Mutating a minibinder against a Caenorhabditis remanei Smr domain-containing protein

The target is an Smr domain-containing protein from Caenorhabditis remanei, or possibly one domain of it.

Target sequence: MNFEQHQSIGIMWWLERSEVVHNSTFYAVKTALMTQVNRLHKKRKETKVKKEKKKIVDEINNKIIEFHDTYCLQNEYDLHGMTEKGALKYVEKRVNEVGHNFDLFIVTGRGKHSANGCSAIKNGLMRKFKSRVQINPRNPGELMLEKREK

Starting binder sequence: GSEEARAQLAEYRDALKDPEKARKFFSEVLDMEVTDEEYDVLSSALADALKQIKATDDGSFVLAGITLPADDLHEFVAGYVKNVYDAFVESQ

Here is the predicted structure of the unmutated complex.
Amino acid sequence: MNFEQHQSIGIMWWLERSEVVHNSTFYAVKTALMTQVNRLHKKRKETKVKKEKKKIVDEINNKIIEFHDTYCLQNEYDLHGMTEKGALKYVEKRVNEVGHNFDLFIVTGRGKHSANGCSAIKNGLMRKFKSRVQINPRNPGELMLEKREK
Amino acid sequence: GSEEARAQLAEYRDALKDPEKARKFFSEVLDMEVTDEEYDVLSSALADALKQIKATDDGSFVLAGITLPADDLHEFVAGYVKNVYDAFVESQ
């Protein structure tokens, strides 16, 4: 297989990837979580004490991580609402745990509402994982981290 | 309190029994008119989600171990409608 065919196959897996069908319960739980996270982000912005702000940041990231560990497949991640540092740390941990078994599909958001939020996560992942990162050409807010054997 | 939370939840459940009220609500949340197929998807999904919500003795709501204060129920319902709609459109 030559280099050009290899790159074409990479694009094809985005088109052929089976969508995980989520039921109404999954969306209800996800929505309830994000309602809590939105309230915590409002509180974080109003909090001036660095130590208390850090507690709120940790709570946000831990809630999102717990949701993914409980309700999501090992290879699919939606990082909306996480802080950049929290998201990168989580992805690095999951890459170390399962990244030799699966390509990891990550929704980081498009930065539509915040230049710092999901857009910062996308840029951080691209810097950290470099050529391992592929961007979905049909959805630039979605990344794939290629499986690496070890 | 608890009775106010149960009444608020019952109000949403009752609104879904009236297709005209429910369709108006979906259209307002989504800022667009919904098709009959979209209405069927949204009403079925929201009815199921509302069944899973419980009002607590202190007047909050719990869904699958997640607690929402009473003031957040509307934000939850609106956000849920948007998320189900987006998932449905993406699946088309």

All structures and binding outcomes here are computed predictions, not measurements.

The first design carries P69A+E90A. The binder's loop residue Pro69 only grazes target Arg39, and Glu90, in its fourth helix, has no steady contact. In predicted binding, the advantage goes to the variant, which becomes the working design. Ala69 rests against Arg39, and Ala90 brushes target Trp14. Removing proline may let the loop settle closer, though either mutation could be responsible.

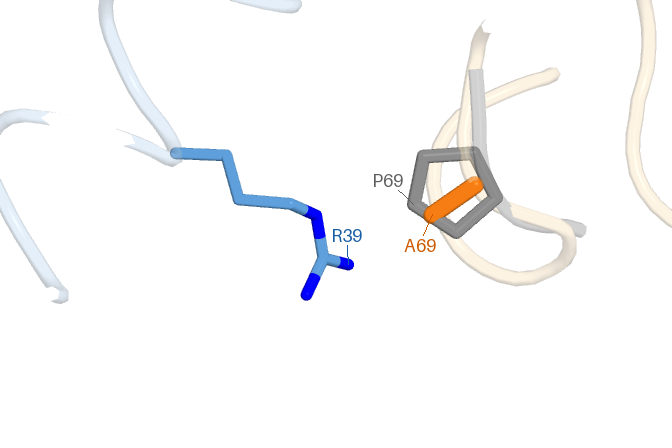
P69A beside target Arg39, with the old binder overlaid on the new pose; old side chains are gray, new ones orange and target residues blue. Only one of the repeated predictions is pictured each time, with dashes for its possible hydrogen bonds; a bond that most other predictions lack is treated as absent in the text.

In L68R+N83Y, the binder gives up Leu68, a third-strand residue lying against target Ala32 and Thr35, and Leu68's fellow contact Asn83, a fourth-helix residue hydrogen-bonded to target Thr31. The predicted verdict is strongly detrimental. No reliable bound arrangement emerges. Burying a charge at 68 or replacing a small polar group with a ring at 83 could each explain this.

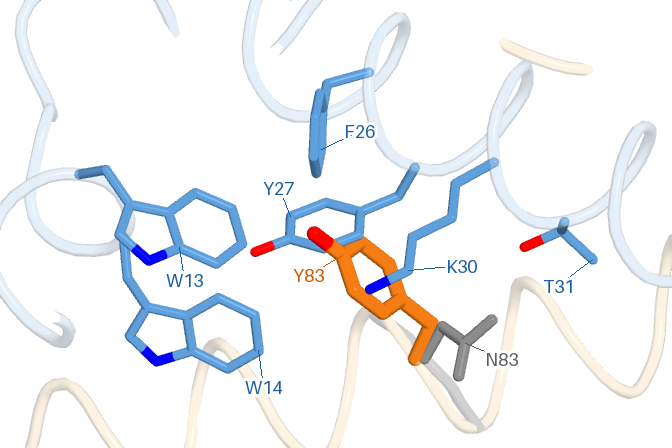
N83Y overlaid on the earlier pose, near target Tyr27, Lys30 and Thr31.

I66V+A69K shortens the binder's Ile66, which touches target Val29, Ala32 and Gln36, and replaces Ala69 beside target Arg39. The pair is predicted to compromise binding. Val66 no longer reaches Val29, and Lys69 brings a positive charge close to Arg39, so lost packing and repulsion are both plausible causes.

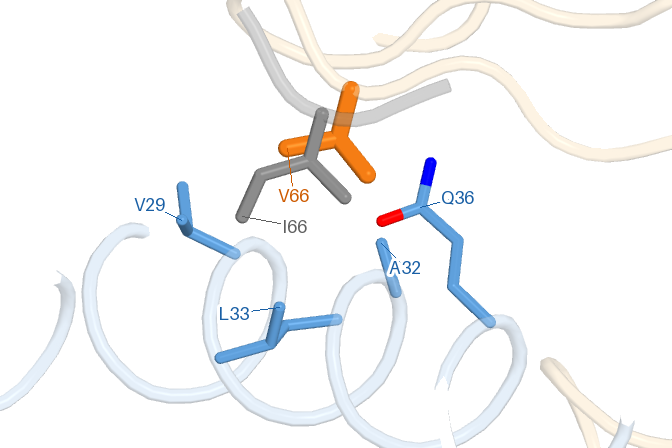
I66V with target Val29, Ala32, Leu33 and Gln36.

F76Y+A87F alters the binder's fourth helix, where Phe76 covers target Ala28, Thr31 and Ala32, and Ala87 meets target Tyr27. Predicted affinity falls relative to the working design. Phe87 adds contact with target His22, while Tyr76 loses Ala28. One of the enlarged side chains may fit poorly among these neighbors.

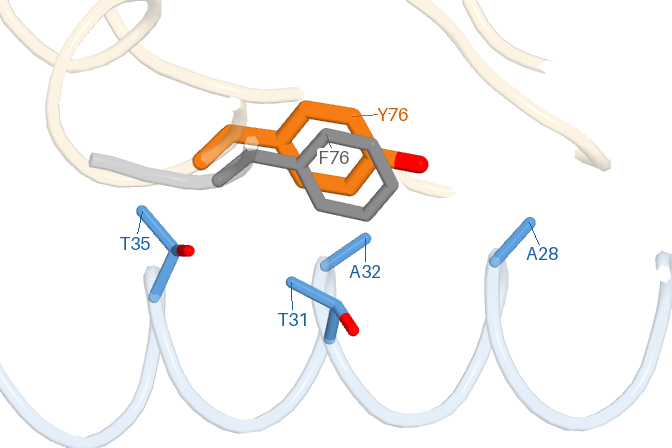
F76Y with target Ala28, Thr31, Ala32 and Thr35.

A64D+A90L replaces two binder alanines that lightly touch target Val29 and Trp14, respectively. The variant's predicted binding parallels that of the working design, which is retained. Asp64 contacts Val29 and hydrogen-bonds to target Tyr71, and Leu90 meets target Glu19. These contacts bring no clear gain, perhaps because they lie at the edge of the interface.

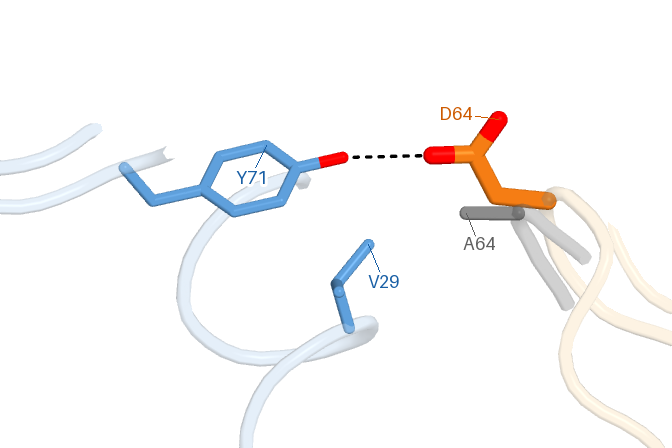
A64D with target Val29 and Tyr71.

L63Q+E75R changes Leu63, in the binder's second strand, which lies against target Ala28 and Val29. It also changes helical Glu75, which touches target Thr35 and hydrogen-bonds to Asn38. Against the working design, the variant is at a large predicted disadvantage. The model cannot place it with confidence. Gln63 would put an amide on a nonpolar patch, and Arg75 would reverse a charge near target Arg39.

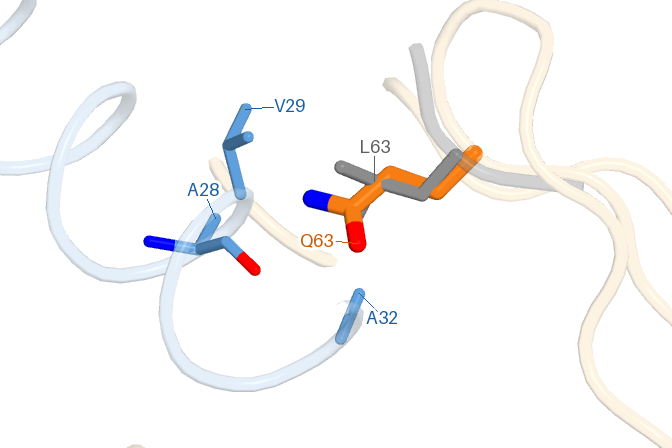
L63Q overlaid on the earlier pose, with target Ala28, Val29 and Ala32.

L68Y+A87K replaces the binder's Leu68, over target Ala32 and Thr35, and Ala87, against target Tyr27. The computed verdict is severely detrimental, with no dependable complex. As with arginine earlier, position 68 may lack room for a large side chain, although Lys87 could also be at fault.

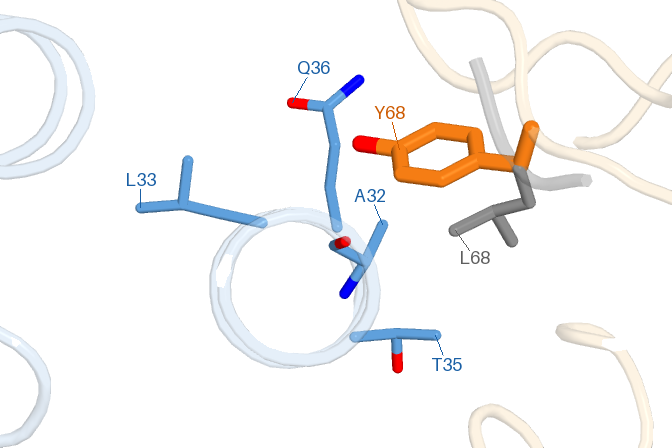
L68Y overlaid on the earlier pose, with target Ala32, Leu33, Thr35 and Gln36.

L63M+F76L exchanges two hydrophobic binder residues: Leu63, on target Ala28 and Val29, and Phe76, on Ala28, Thr31 and Ala32. In the model, this appears to compromise binding greatly. Met63 loses Val29, Leu76 loses Ala28, and binder Tyr80 no longer hydrogen-bonds to the backbone of target Ser24. Shape seems to matter here as well as hydrophobicity.

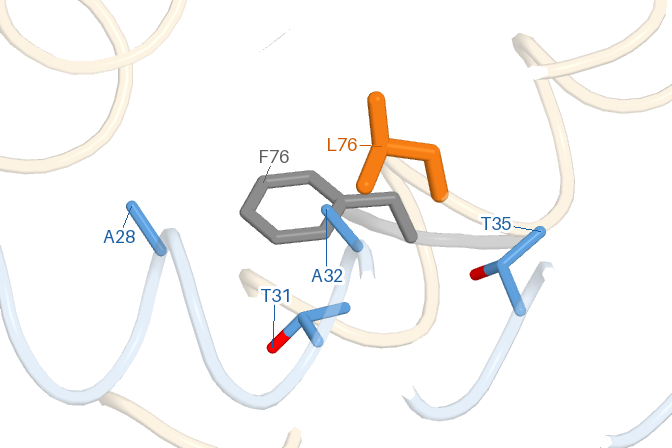
F76L with target Ala28, Thr31, Ala32 and Thr35.

D71S+E75Q removes two acidic groups from the binder. Asp71 grazes target Arg39, while Glu75 engages target Thr35 and Asn38. Expected affinity is diminished. Ser71 still grazes Arg39, but Gln75 only skims its partners, and binder Ala69 loses its packing against Arg39. Negative charge probably helps hold this region near the arginine.

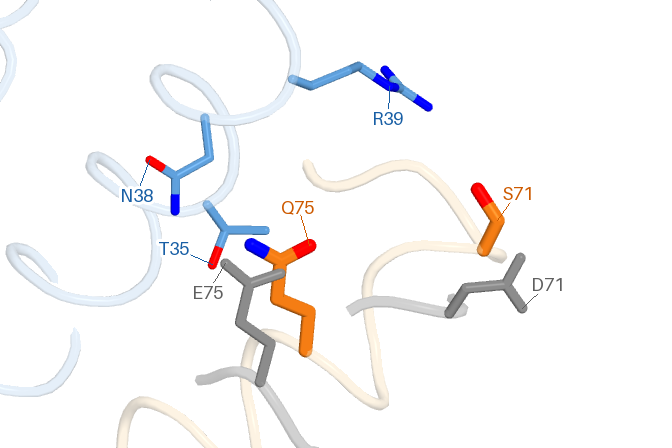
E75Q+D71S with target Thr35, Asn38 and Arg39.

A45L+L63F enlarges Ala45, in the binder's third helix and just touching target Ser24, along with Leu63, on target Ala28 and Val29. The variant's predicted binding falls far short of the working design's. Leu45 presses against Ser24, Phe63 keeps leucine's partners, and binder Val84 gains target Tyr27, while Tyr80 loses its bond to Ser24. Crowding is possible, but the contacts do not explain so large a drop.

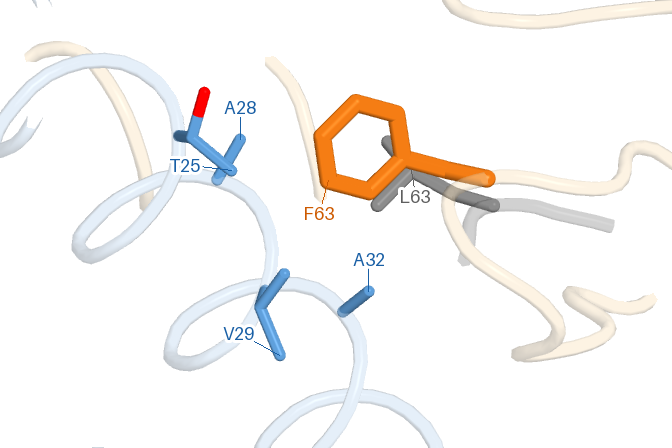
L63F with target Thr25, Ala28, Val29 and Ala32.

D72W+F76Q replaces the binder's Asp72, which touches target Thr35 and forms a salt bridge with Arg39, and Phe76, over target Ala28, Thr31 and Ala32. The predicted advantage lies heavily with the working design. The variant has no trustworthy placement, plausibly because it gives up both a charge pair and an aromatic cover for the target's small side chains.

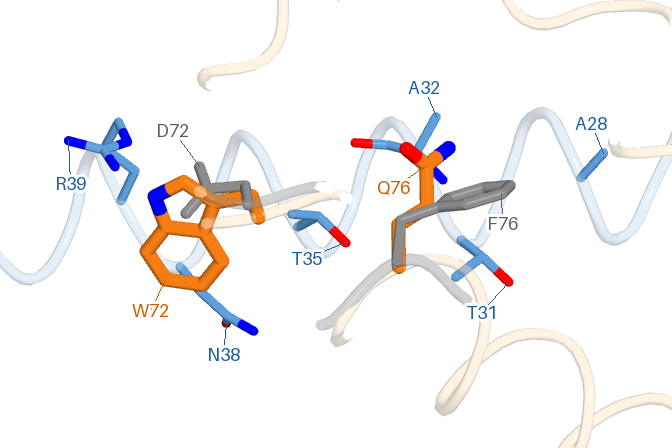
F76Q+D72W overlaid on the earlier pose, with target Ala28, Thr31, Ala32, Thr35 and Arg39.

F76Y+Y80N changes rings one turn apart on the binder's fourth helix. Phe76 covers target Ala28, Thr31 and Ala32; Tyr80 contacts Tyr27, Ala28 and Thr31 and hydrogen-bonds to the Ser24 backbone. The predicted verdict is beneficial, and both mutations enter the working design. Tyr76 now hydrogen-bonds to the backbone of Ala28, while Asn80 touches only Thr31 and binder Ile66 loses target Val29. Tyr76 lacked this bond in F76Y+A87F, so the smaller residue at 80 may make room for its hydroxyl.

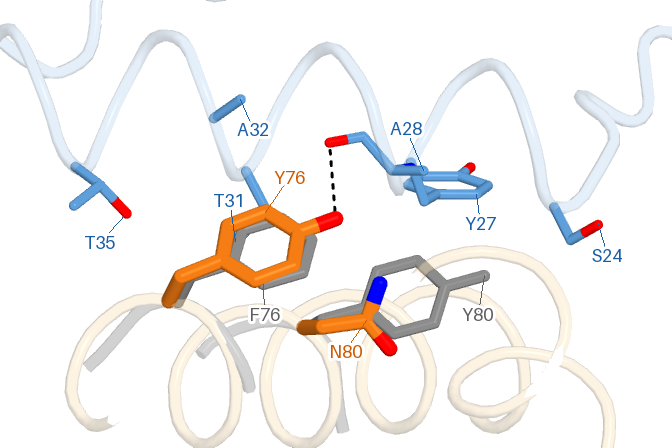
F76Y+Y80N with target Ser24, Tyr27, Ala28, Thr31 and Ala32.

L68I+V84Q alters the binder's Leu68, against target Ala32 and Thr35, and Val84, which grazes target Tyr27. The pair is predicted to boost binding and is carried forward. Ile68 keeps only Ala32, while Gln84 lies against target Ser24 and hydrogen-bonds to its backbone. Binder Ser91 gains target Val21, although Asp48 loses a bond to Ser24 and Leu63 loses Val29. Gln84 may restore the anchor that Tyr80 once supplied, and isoleucine generally suits strands, but neither mutation is tested alone.

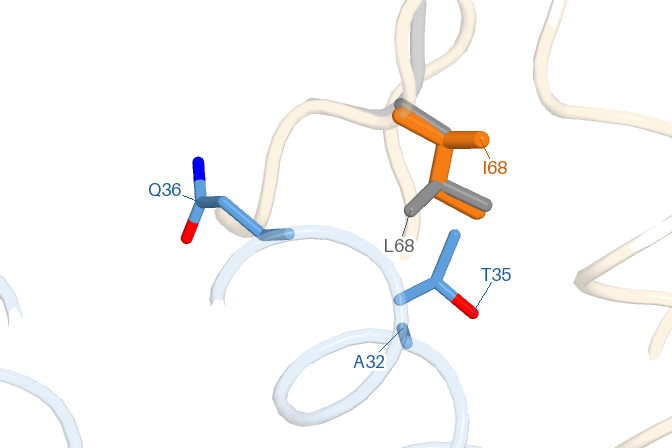
L68I with target Ala32, Thr35 and Gln36.

N80R+Q84R replaces the binder's Asn80, on target Thr31, and Gln84, bonded to target Ser24. Computed affinity is sharply diminished. Arg80 touches Thr31 and reaches target Ala28, but Arg84 finds no steady partner. Binder Tyr76 loses its backbone bond and Ala87 leaves target Tyr27, while Leu63 takes over target Val29 from Ala64. The long, charged side chains probably disturb the helix's fit.

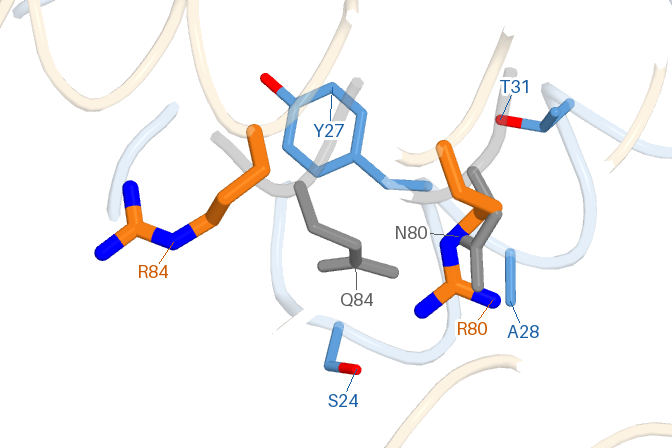
N80R+Q84R with target Ser24, Tyr27, Ala28 and Thr31.

D72I+Y76F removes the binder carboxylate paired with target Arg39 and the hydroxyl bonded to target Ala28. The variant is predicted to underperform the working design by a wide margin. Ile72 still touches target Thr35 and Arg39, and Phe76 still covers Thr31 and Ala32. Binder Gln52 gains a bond to target Thr25, but Ile66, Ala69 and Glu75 lose their links to Gln36, Arg39 and Asn38, respectively. Packing alone seems unable to replace the polar interactions.

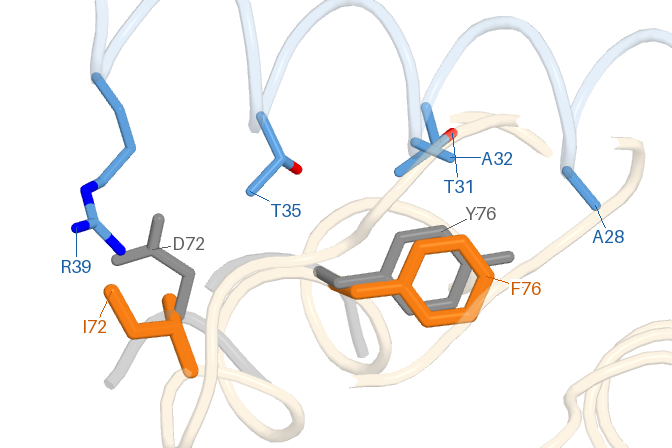
Y76F+D72I with target Ala28, Thr31, Ala32, Thr35 and Arg39.

G79I+N80E changes the binder's Gly79, which grazes target Thr31, and Asn80, which rests against it. In predicted binding, the working design has the advantage. Ile79 contacts Thr31 and target Met34, and Glu80 hydrogen-bonds to Thr31. However, binder Gln84 trades its Ser24 bond for contact with target Tyr27, and Glu75 leaves target Thr35. Added bulk may shift the helix at the expense of existing contacts.

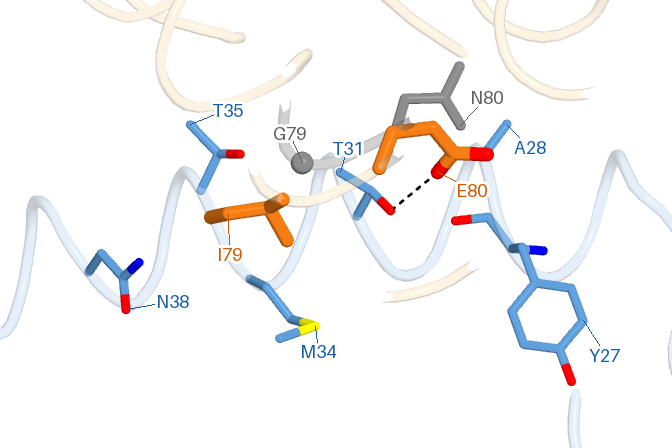
N80E+G79I with target Tyr27, Ala28, Thr31 and Met34.

The best design overall combines P69A+E90A, F76Y+Y80N and L68I+V84Q. It is predicted to bind far better than the starting binder, with a confidently modelled interface.

Final binder sequence: GSEEARAQLAEYRDALKDPEKARKFFSEVLDMEVTDEEYDVLSSALADALKQIKATDDGSFVLAGITIAADDLHEYVAGNVKNQYDAFVASQ

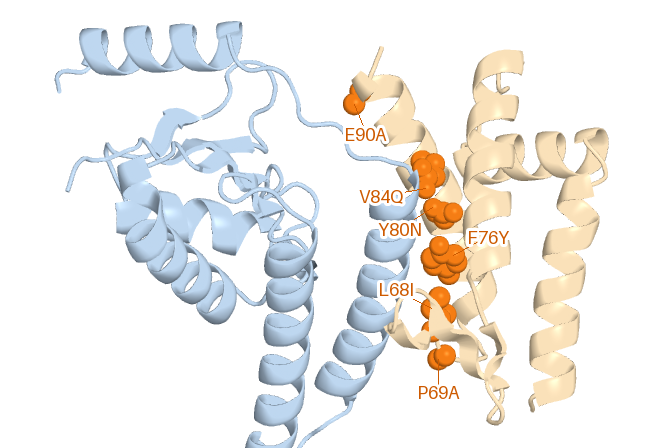
The final complex, with the target pale blue, the binder pale orange and side chains that differ from the start as orange spheres.

Since all mutations come in pairs, preferences at single positions remain inferences. The predictions favor closely fitted hydrophobic side chains over the target helix around Ala28, Val29, Ala32 and Leu33: leucine at binder position 63, isoleucine at 66, and isoleucine or leucine at 68. Next to these, the binder's Thr67 keeps a backbone hydrogen bond to target Gln36. Near target Asn38 and Arg39, the predictions favor alanine at binder position 69 and acidic residues at 72 and 75.

Further along the binder's fourth helix, they favor Tyr76 together with a small Asn80, with Tyr76 and Gln84 bonding to the backbones of target Ala28 and Ser24. Binder Asn83 bonds to target Thr31, and compact Ala87 meets target Tyr27. They disfavor positive charge near Arg39, replacing binder Leu63, large residues at 68 or 87, and added bulk at 79 and 80 that gains contacts while displacing the backbone hydrogen bonds.